# Designing a nanobody against a bacterial nucleotidyltransferase domain

The starting design is a nanobody modelled against a bacterial polymerase beta nucleotidyltransferase domain-containing protein. Every structure and effect described here is computed, and none is measured.

Target: MYNYFMDKYSPKLNNLFSQFEEIKIVYLFGSQATKRTAPLSDYDFALYLDPKITVNRKKEIMLTLIAEISKILQTNKIDLILLNDSIFPLLKFNILKEGILIYQKSPYKILVESAIYNEYFDFKVFSQSYSL

Starting nanobody: QVQLVESGGGVVQAGGSLRLSCAASGSLEDADVLAWYRQAPGNVRRLVAAIRTETGTLNYEDSVRGRFTISRDNAENTVSLQMNSLKPEDTAIYYCNVIFYNERLGRARPSWGQGTQVTVSS

The predicted pose of the binder on its target:
């Protein structure tokens, strides 16, 4: 499950994520998850945060993390998305299918993945029911 | 992605002043954080000053408080750093940073400039 990205950046990233009790899951996805290298490769991160935190605390964590991750990677080619708040069930499903789990706390892997799979399949059933 | 270009760096004697400017290729209206960082030789990049655009809250590194002023100019679409009473330890590459957060999409993105050198001679 590891790639060369994890060997280079994993110590700094894991140290960063561990400073926040609210961070429960982090996936790496996009071009770095496929082990492709390109001059303009994207580093896409998907997070699941403790759902009990306030909206203001969530925003503060997202602003802090994107700043710190971009400093570690020294690039502008980064997206950071919340699995909690993304409205795109297909994107979340594809992150679970093709992404690399780089940080987790028990038992959130099972809880979050189950919720995302259920959301995706409910969306798929709904879309088929209203295809007229 | 907004492109950022810093300017105003150079060589100055201790006690002098410089004004750094950061021009954006696109609107900064929706930016959530406007910031300046610096990286001295052999050191990590560190925050110097930041604006939280929603609240107008200003944050400064302790070593620059009272000497440096971060500001934005919405009409010119720029963020600036006024640096007064410069010291040799302020010698560094200074980087402009902007962060966008779309709360509806749960998505955050950064933009960094290329940096501008500031050298303070004693």
């Amino acid at each position: 499950m590891y790639n060369y990205f994890m060997d280079k950046y994993s110590p700094k990233l894991n140290n960063l994520f561990s400073q926040f009790e609210e961070i429960k899951i982090v996936y790496l996805f996009g071009s770095q998850a496929t082990k492709r290298t390109a001059p303009l490769s994207d580093y896409d991160f998907a997070l699941y945060l403790d759902p009990k935190i306030t909206v203001n605390r969530k925003k503060e964590i997202m602003l802090t993390l994107i700043a710190e991750i971009s400093k570690i990677l020294q690039t502008n080619k980064i997206d950071l998305i919340l699995l909690n708040d993304s409205i795109f069930p297909l994107l979340k499903f594809n992150i679970l299918k093709e992404g690399i789990l780089i940080y987790q706390k028990s038992p959130y892997k099972i809880l979050v993945e189950s919720a995302i799979y259920n959301e995706y399949f409910d969306f798929k059933v709904f879309s088929q029911s209203y295809s007229l | 992605q907004v492109q950022l270009v810093e300017s105003g760096g150079g060589v100055v004697q201790a006690g002098g002043s410089l004004r750094l400017s950061c021009a954006a290729s696109g609107s900064l209206e929706d930016a959530d954080v406007l910031a300046w960082y610096r990286q001295a030789p052999g050191n990590v990049r560190r925050l110097v000053a930041a604006i939280r655009t929603e609240t107008g809250t200003l944050n400064y590194e302790d070593s620059v408080r009272g000497r440096f002023t971060i500001s934005r100019d919405n009409a010119e679409n720029t963020v600036s750093l006024q640096m007064n009473s410069l010291k040799p330890e302020d010698t560094a590459i200074y980087y402009c940073n902007v962060i966008f957060y779309n709360e509806r999409l749960g998505r955050a993105r950064p933009s960094w400039g290329q940096g501008t050198q500031v050298t303070v001679s004693s």

Residues are numbered sequentially along each chain, without an antibody scheme. The nanobody sits across a target helix and a neighbouring strand. CDR3 makes most of the contacts: I99, Y101, A108 and P110 lie against the helix, the backbones of G106 and A108 pair with the strand, and R107 and R109 form salt bridges with target D79. In CDR1 and CDR2, D32 and E54 pair with target K59, and R52 with target E60. Framework W112 rests against target S70, K71 and N76.

All mutations are in the nanobody. Each trial is compared with the parent sequence, the best design up to that point.

Trial 1. Y101F/G106Q changes a tyrosine lying against target K59 and M62, and a glycine whose backbone hydrogen-bonds to target L82. The result is a large predicted loss. No reliable binding arrangement emerges, so contacts cannot explain it or single out either mutation.

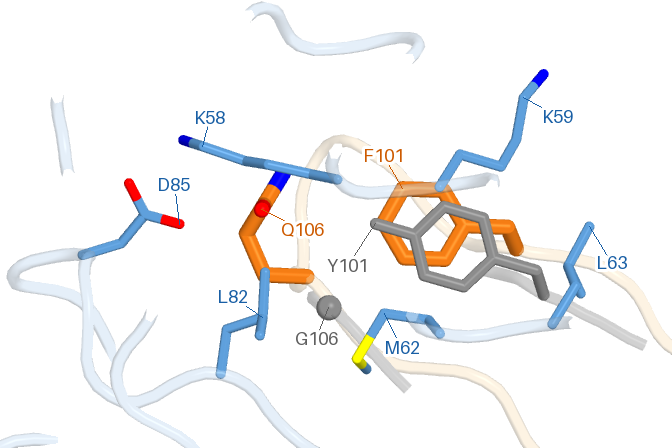
Y101F/G106Q near target K59, M62 and L82, with old side chains gray, new ones orange and target residues blue. Throughout, dashed lines are the polar contacts of just the one model drawn; the description keeps to bonds found in a majority of the models.

Trial 2. Y101F/L105Y removes the same tyrosine hydroxyl and replaces a leucine touching target F88. The pair is predicted to weaken binding greatly. The nanobody's placement is again uncertain, leaving the cause open.

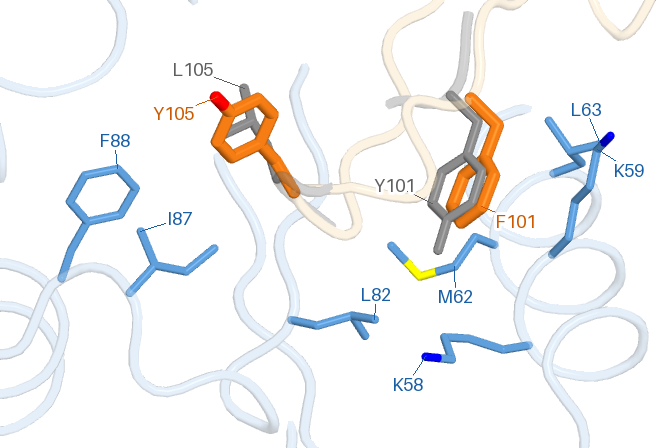
Y101F/L105Y near target K59, M62 and F88.

Trial 3. G106Q/P110L alters the glycine paired with target L82 and a proline resting on target I66, S70 and I78. The predicted effect is positive, and both mutations enter the parent sequence. Q106 keeps the backbone pairing, adds packing against target L82 and hydrogen-bonds to the backbone of target N84. L110 touches target I66, S70 and N76, while nanobody I99 loses contact with target A67. Glutamine may gain by reaching further along the strand, and leucine by fitting the helix better, but their contributions cannot be separated.

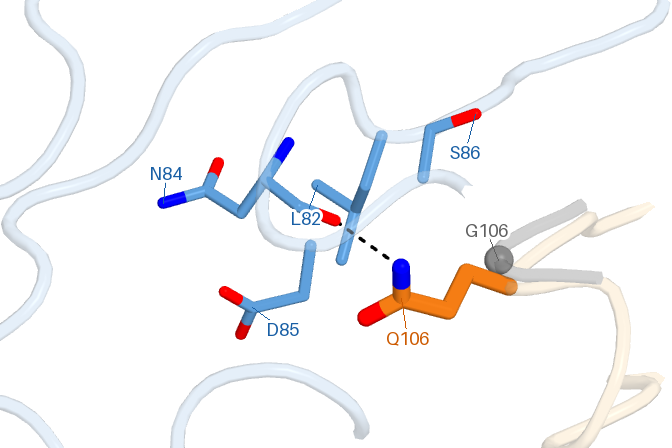
G106Q beside target L82, N84 and D85.

Trial 4. A108F enlarges an alanine that touches target I66 and pairs its backbone with target L80. A large predicted loss follows, with no dependable model of the complex. The ring probably cannot fit where the loop runs this close to the target.

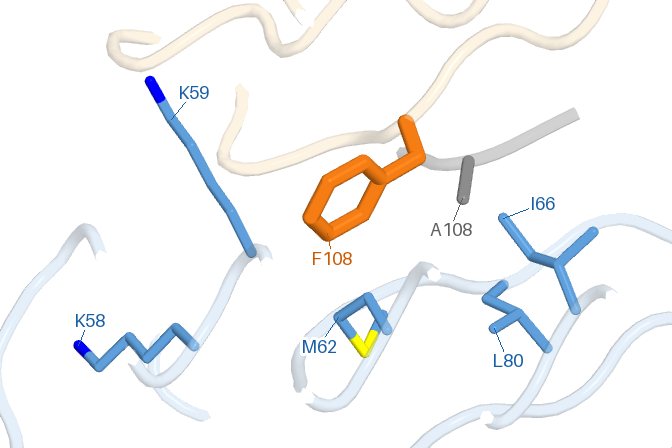
A108F near target M62, I66 and L80.

Trial 5. A108I/R109L changes that alanine and the arginine salt-bridged to target D79. The predicted effect is strongly negative, and the binding geometry is unresolved. Crowding at 108 and removal of the charge at 109 are both plausible causes.

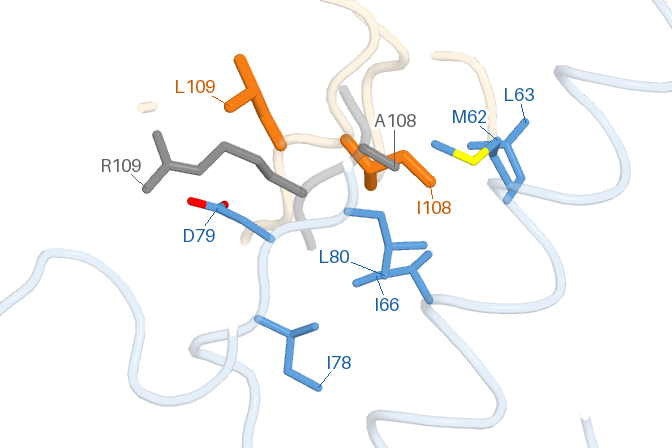
A108I/R109L near target I66, D79 and L80.

Trial 6. T57S/L110N alters a CDR2 threonine with no persistent target contact and the leucine against target I66, S70 and N76. This is predicted to weaken binding substantially. S57 stays out of contact. N110 still touches target I66 and hydrogen-bonds to target S70 and the I78 backbone, and nanobody E103 reaches target V55. However, nanobody A108 loses its packing with target I66, and framework R45 and W112 lose hydrogen bonds to target K71 and S70, respectively. New polar bonds seem a poor exchange for leucine's nonpolar bulk, though T57S is not tested separately.

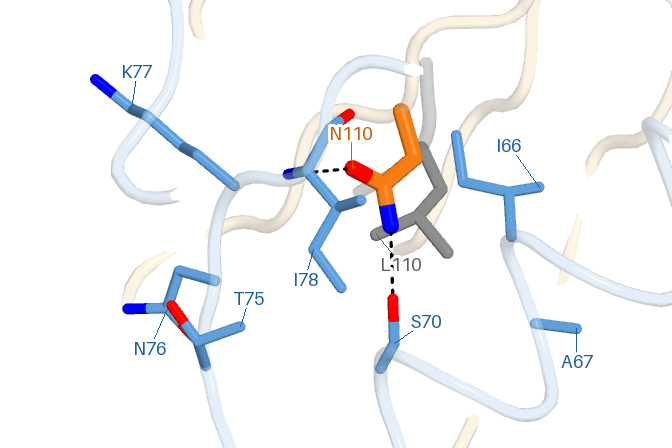
L110N among target I66, S70, N76 and I78.

Trial 7. D32N/L110A neutralizes an aspartate that touches target L63 and forms a salt bridge with target K59, and shortens the same leucine. The outcome is a large predicted loss. N32 only grazes its former partners. A110 keeps target I66 and pairs its backbone with target I78, but no longer reaches S70 or N76. Nanobody V33 and I99 also lose target L63, despite added contacts elsewhere. The missing charge, the reduced packing or both could be responsible.

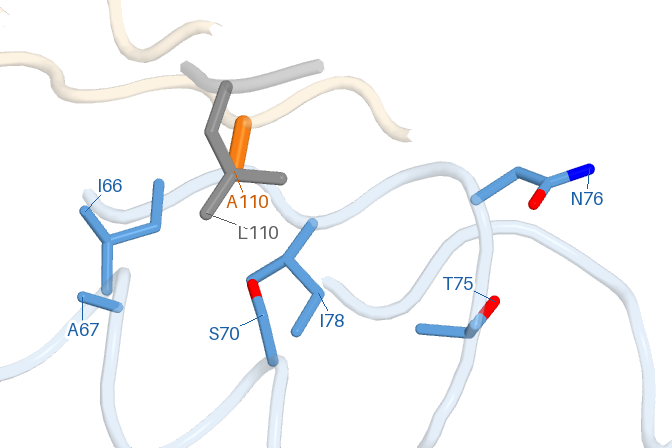
L110A near target I66, S70 and I78.

Trial 8. L105Y, on its own, replaces the leucine touching target F88. It gives a predicted gain and is carried forward. Y105 keeps that contact, and nanobody Q106 adds a hydrogen bond to the backbone of target L82. An aromatic ring probably offers the phenylalanine a broader packing surface. The same mutation was part of the loss in trial 2, so its partners or background matter.

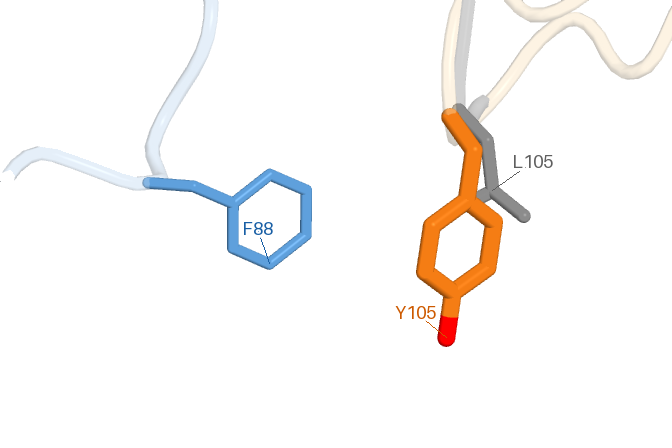
L105Y beside target F88.

Trial 9. Y101F/Q106K changes the tyrosine against target K59 and M62, and the glutamine hydrogen-bonded to the backbone at target L82 and N84. The pair is predicted to strengthen binding and joins the parent sequence. F101 keeps the tyrosine's contacts. K106 gives up the side-chain hydrogen bonds, but retains backbone pairing and packing with target L82 and reaches target D85. Nanobody R107 now touches target D79 without a salt bridge. A positive charge near acidic D85 may help, although no salt bridge appears there.

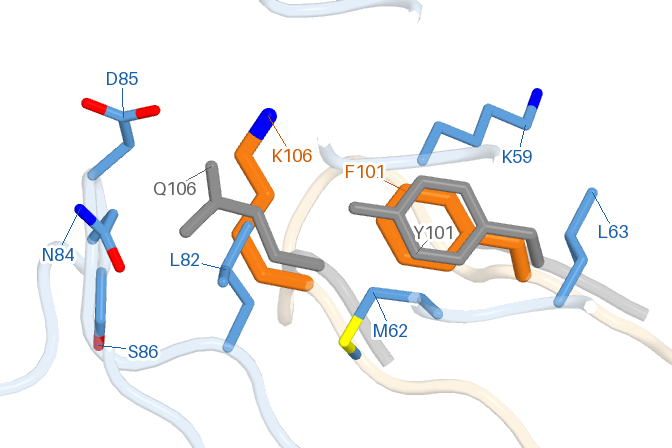
Y101F/Q106K near target K59, M62, L82 and D85.

Trial 10. E54L replaces the CDR2 glutamate salt-bridged to target K59. Predicted binding is essentially unchanged, and the parent sequence stays. L54 makes no lasting target contact. The bridge seems dispensable, perhaps because nanobody D32 also pairs with that lysine.

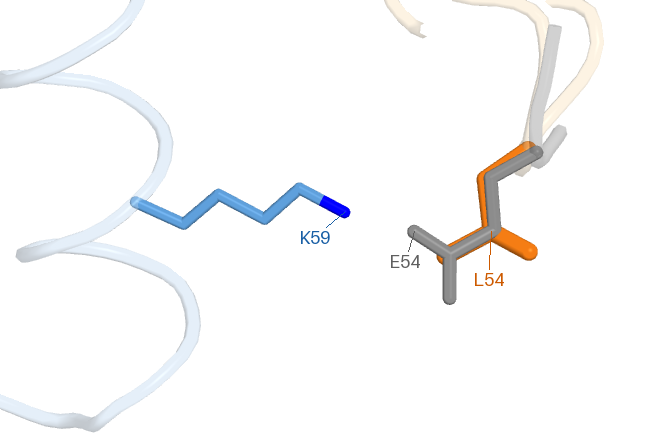
E54L near target K59.

Trial 11. Y105P swaps the tyrosine against target F88 for proline. The predicted loss is large, and the nanobody cannot be placed reliably. Proline removes the aromatic surface and restricts the backbone, which may disturb the strand pairing that begins at the next residue.

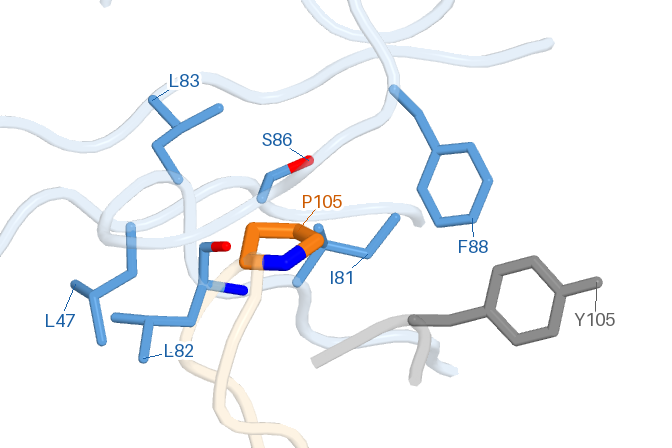
Y105P, overlaid on the parent's pose, near target L82 and F88.

Trial 12. R107F/R109Q replaces an arginine lying against target D79 and I81, and another salt-bridged to D79. The predicted effect is sharply negative, with no trustworthy complex to inspect. Stripping the positive charge from around that aspartate is a likely cause, but neither mutation is isolated.

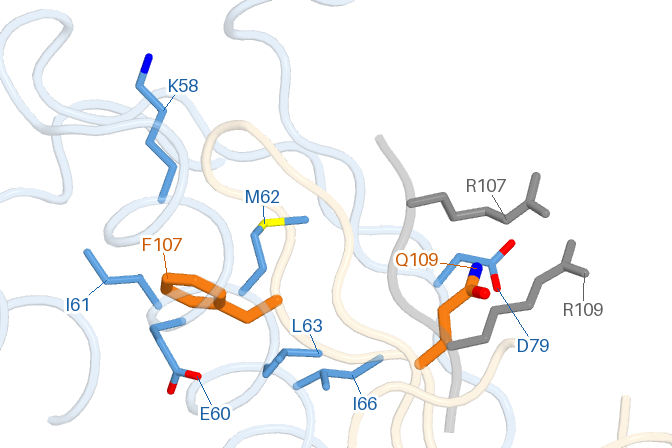
R107F/R109Q, overlaid on the parent's pose, with target I66 and D79.

Trial 13. V33M/A108K lengthens a CDR1 valine touching target L63 and the alanine beside target I66 and L80. Binding is predicted to weaken greatly, and no convincing arrangement is found. Lysine would bring bulk and charge into an apparently tight, nonpolar spot, though methionine may contribute too.

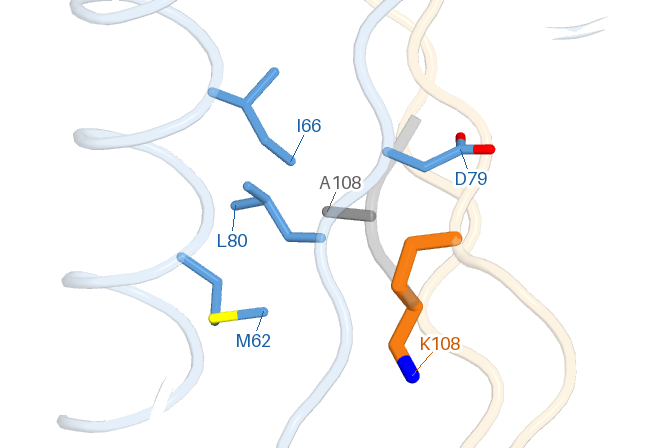
A108K near target M62, I66 and L80.

Trial 14. F101W/L110F enlarges the phenylalanine against target K59 and M62, and the leucine now touching target I66, A67, S70 and N76. A large predicted loss results, with the nanobody's position in doubt. Either larger side chain could overfill its place along the helix.

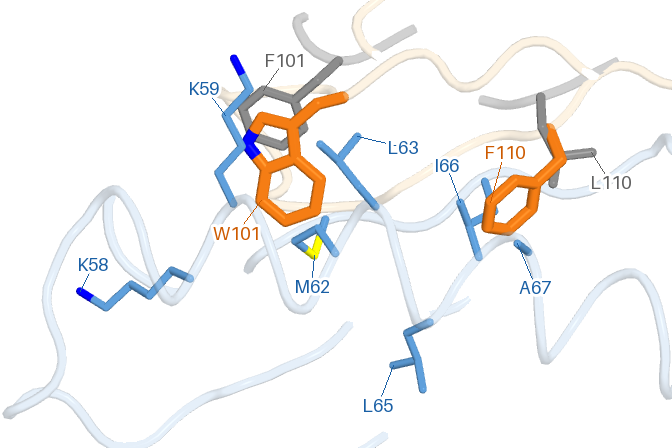
F101W/L110F, overlaid on the parent's pose, near target K59, M62, I66 and A67.

Trial 15. F101Y restores the hydroxyl to the ring against target K59 and M62. The predicted effect is neutral, so the parent sequence keeps F101. Tyrosine makes the same contacts, suggesting that the ring is what matters in this background. It also points to Q106K as the main source of the gain in trial 9, while the losses in trials 1 and 2 remain unexplained.

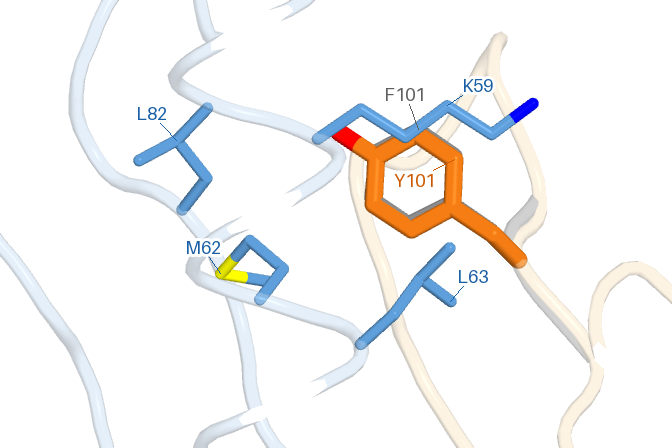
F101Y beside target K59 and M62.

Trial 16. K106R exchanges the lysine that pairs with target L82 and touches L82 and D85. There is no appreciable predicted change, and K106 stays. R106 preserves the interactions with target L82 but loses contact with D85. A long, basic side chain therefore seems sufficient without that particular contact.

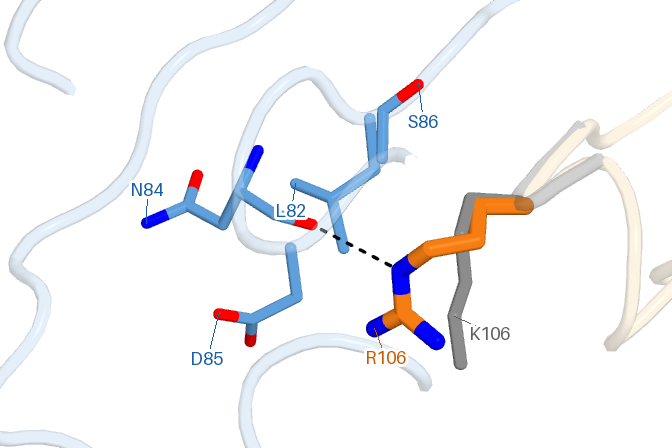
K106R near target L82 and D85.

Trial 17. A108T adds a small branch to the alanine that touches target I66 and pairs with target L80. The predicted effect is strongly negative, and the model settles on no clear binding mode. Together with the phenylalanine, isoleucine and lysine variants, this suggests there is room for little more than a methyl group.

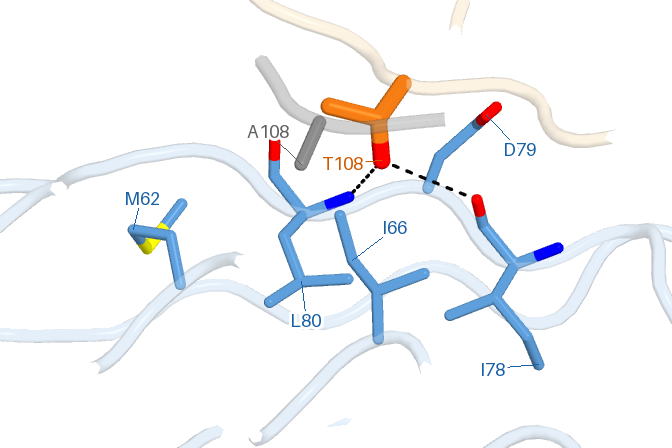
A108T among target M62, I66 and L80.

Trial 18. Y105V/R107E shrinks the tyrosine against target F88 and reverses the charge of the arginine beside target D79 and I81. This brings a large predicted loss and an uncertain placement. Valine may fall short of F88, and glutamate may repel D79, but the pair cannot distinguish these explanations.

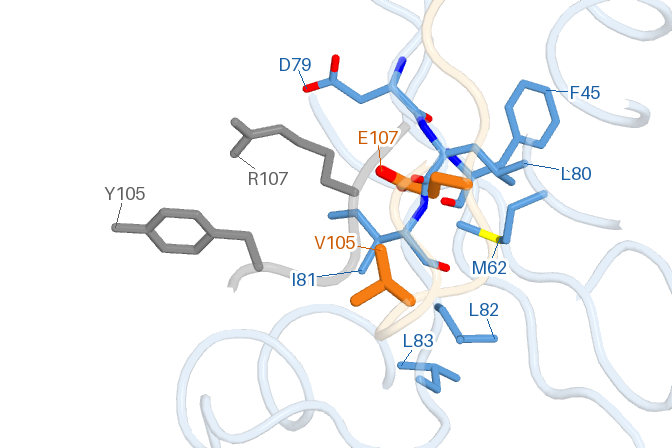
Y105V/R107E, overlaid on the parent's pose, near target D79, I81 and L82.

The best design is the one from trial 9, carrying Y101F/L105Y/G106K/P110L relative to the start. It shows a large predicted gain over the starting nanobody, and its interface is modelled with confidence.

Final nanobody: QVQLVESGGGVVQAGGSLRLSCAASGSLEDADVLAWYRQAPGNVRRLVAAIRTETGTLNYEDSVRGRFTISRDNAENTVSLQMNSLKPEDTAIYYCNVIFFNERYKRARLSWGQGTQVTVSS

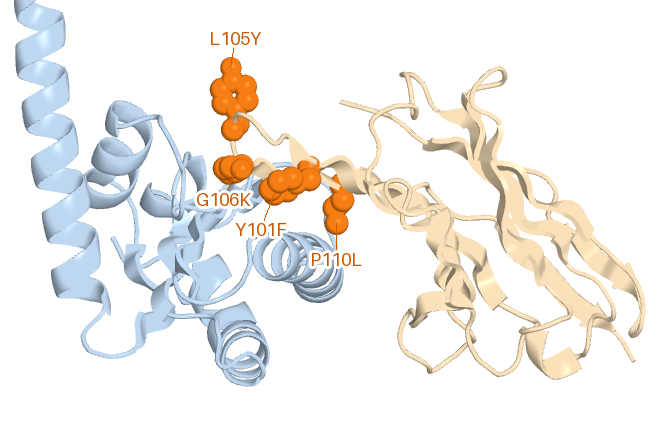
The final complex, with the target pale blue, the nanobody pale orange and side chains that differ from the start as orange spheres.

For this target, the predictions favor a CDR3 that pairs its backbone with target L80 and L82 through nanobody positions 108 and 106, while laying nonpolar side chains along the helix. They favor alanine at 108 beside target I66, tyrosine at 105 against target F88, and lysine or arginine at 106 near target L82 and D85. Either phenylalanine or tyrosine suits 101 against target K59 and M62. Leucine is favored at 110 against target I66, A67 and S70, though every change there came with another mutation.

With the same caveat, the predictions favor keeping nanobody R107 and R109 near target D79, and D32 paired with target K59, whereas nanobody E54 appears optional. The clearest things to avoid are a side chain larger than alanine at 108 and proline at 105. Paired trials also caution against tryptophan at 101, valine at 105, removing the positive charges at 107 and 109, and a small, polar or aromatic residue at 110.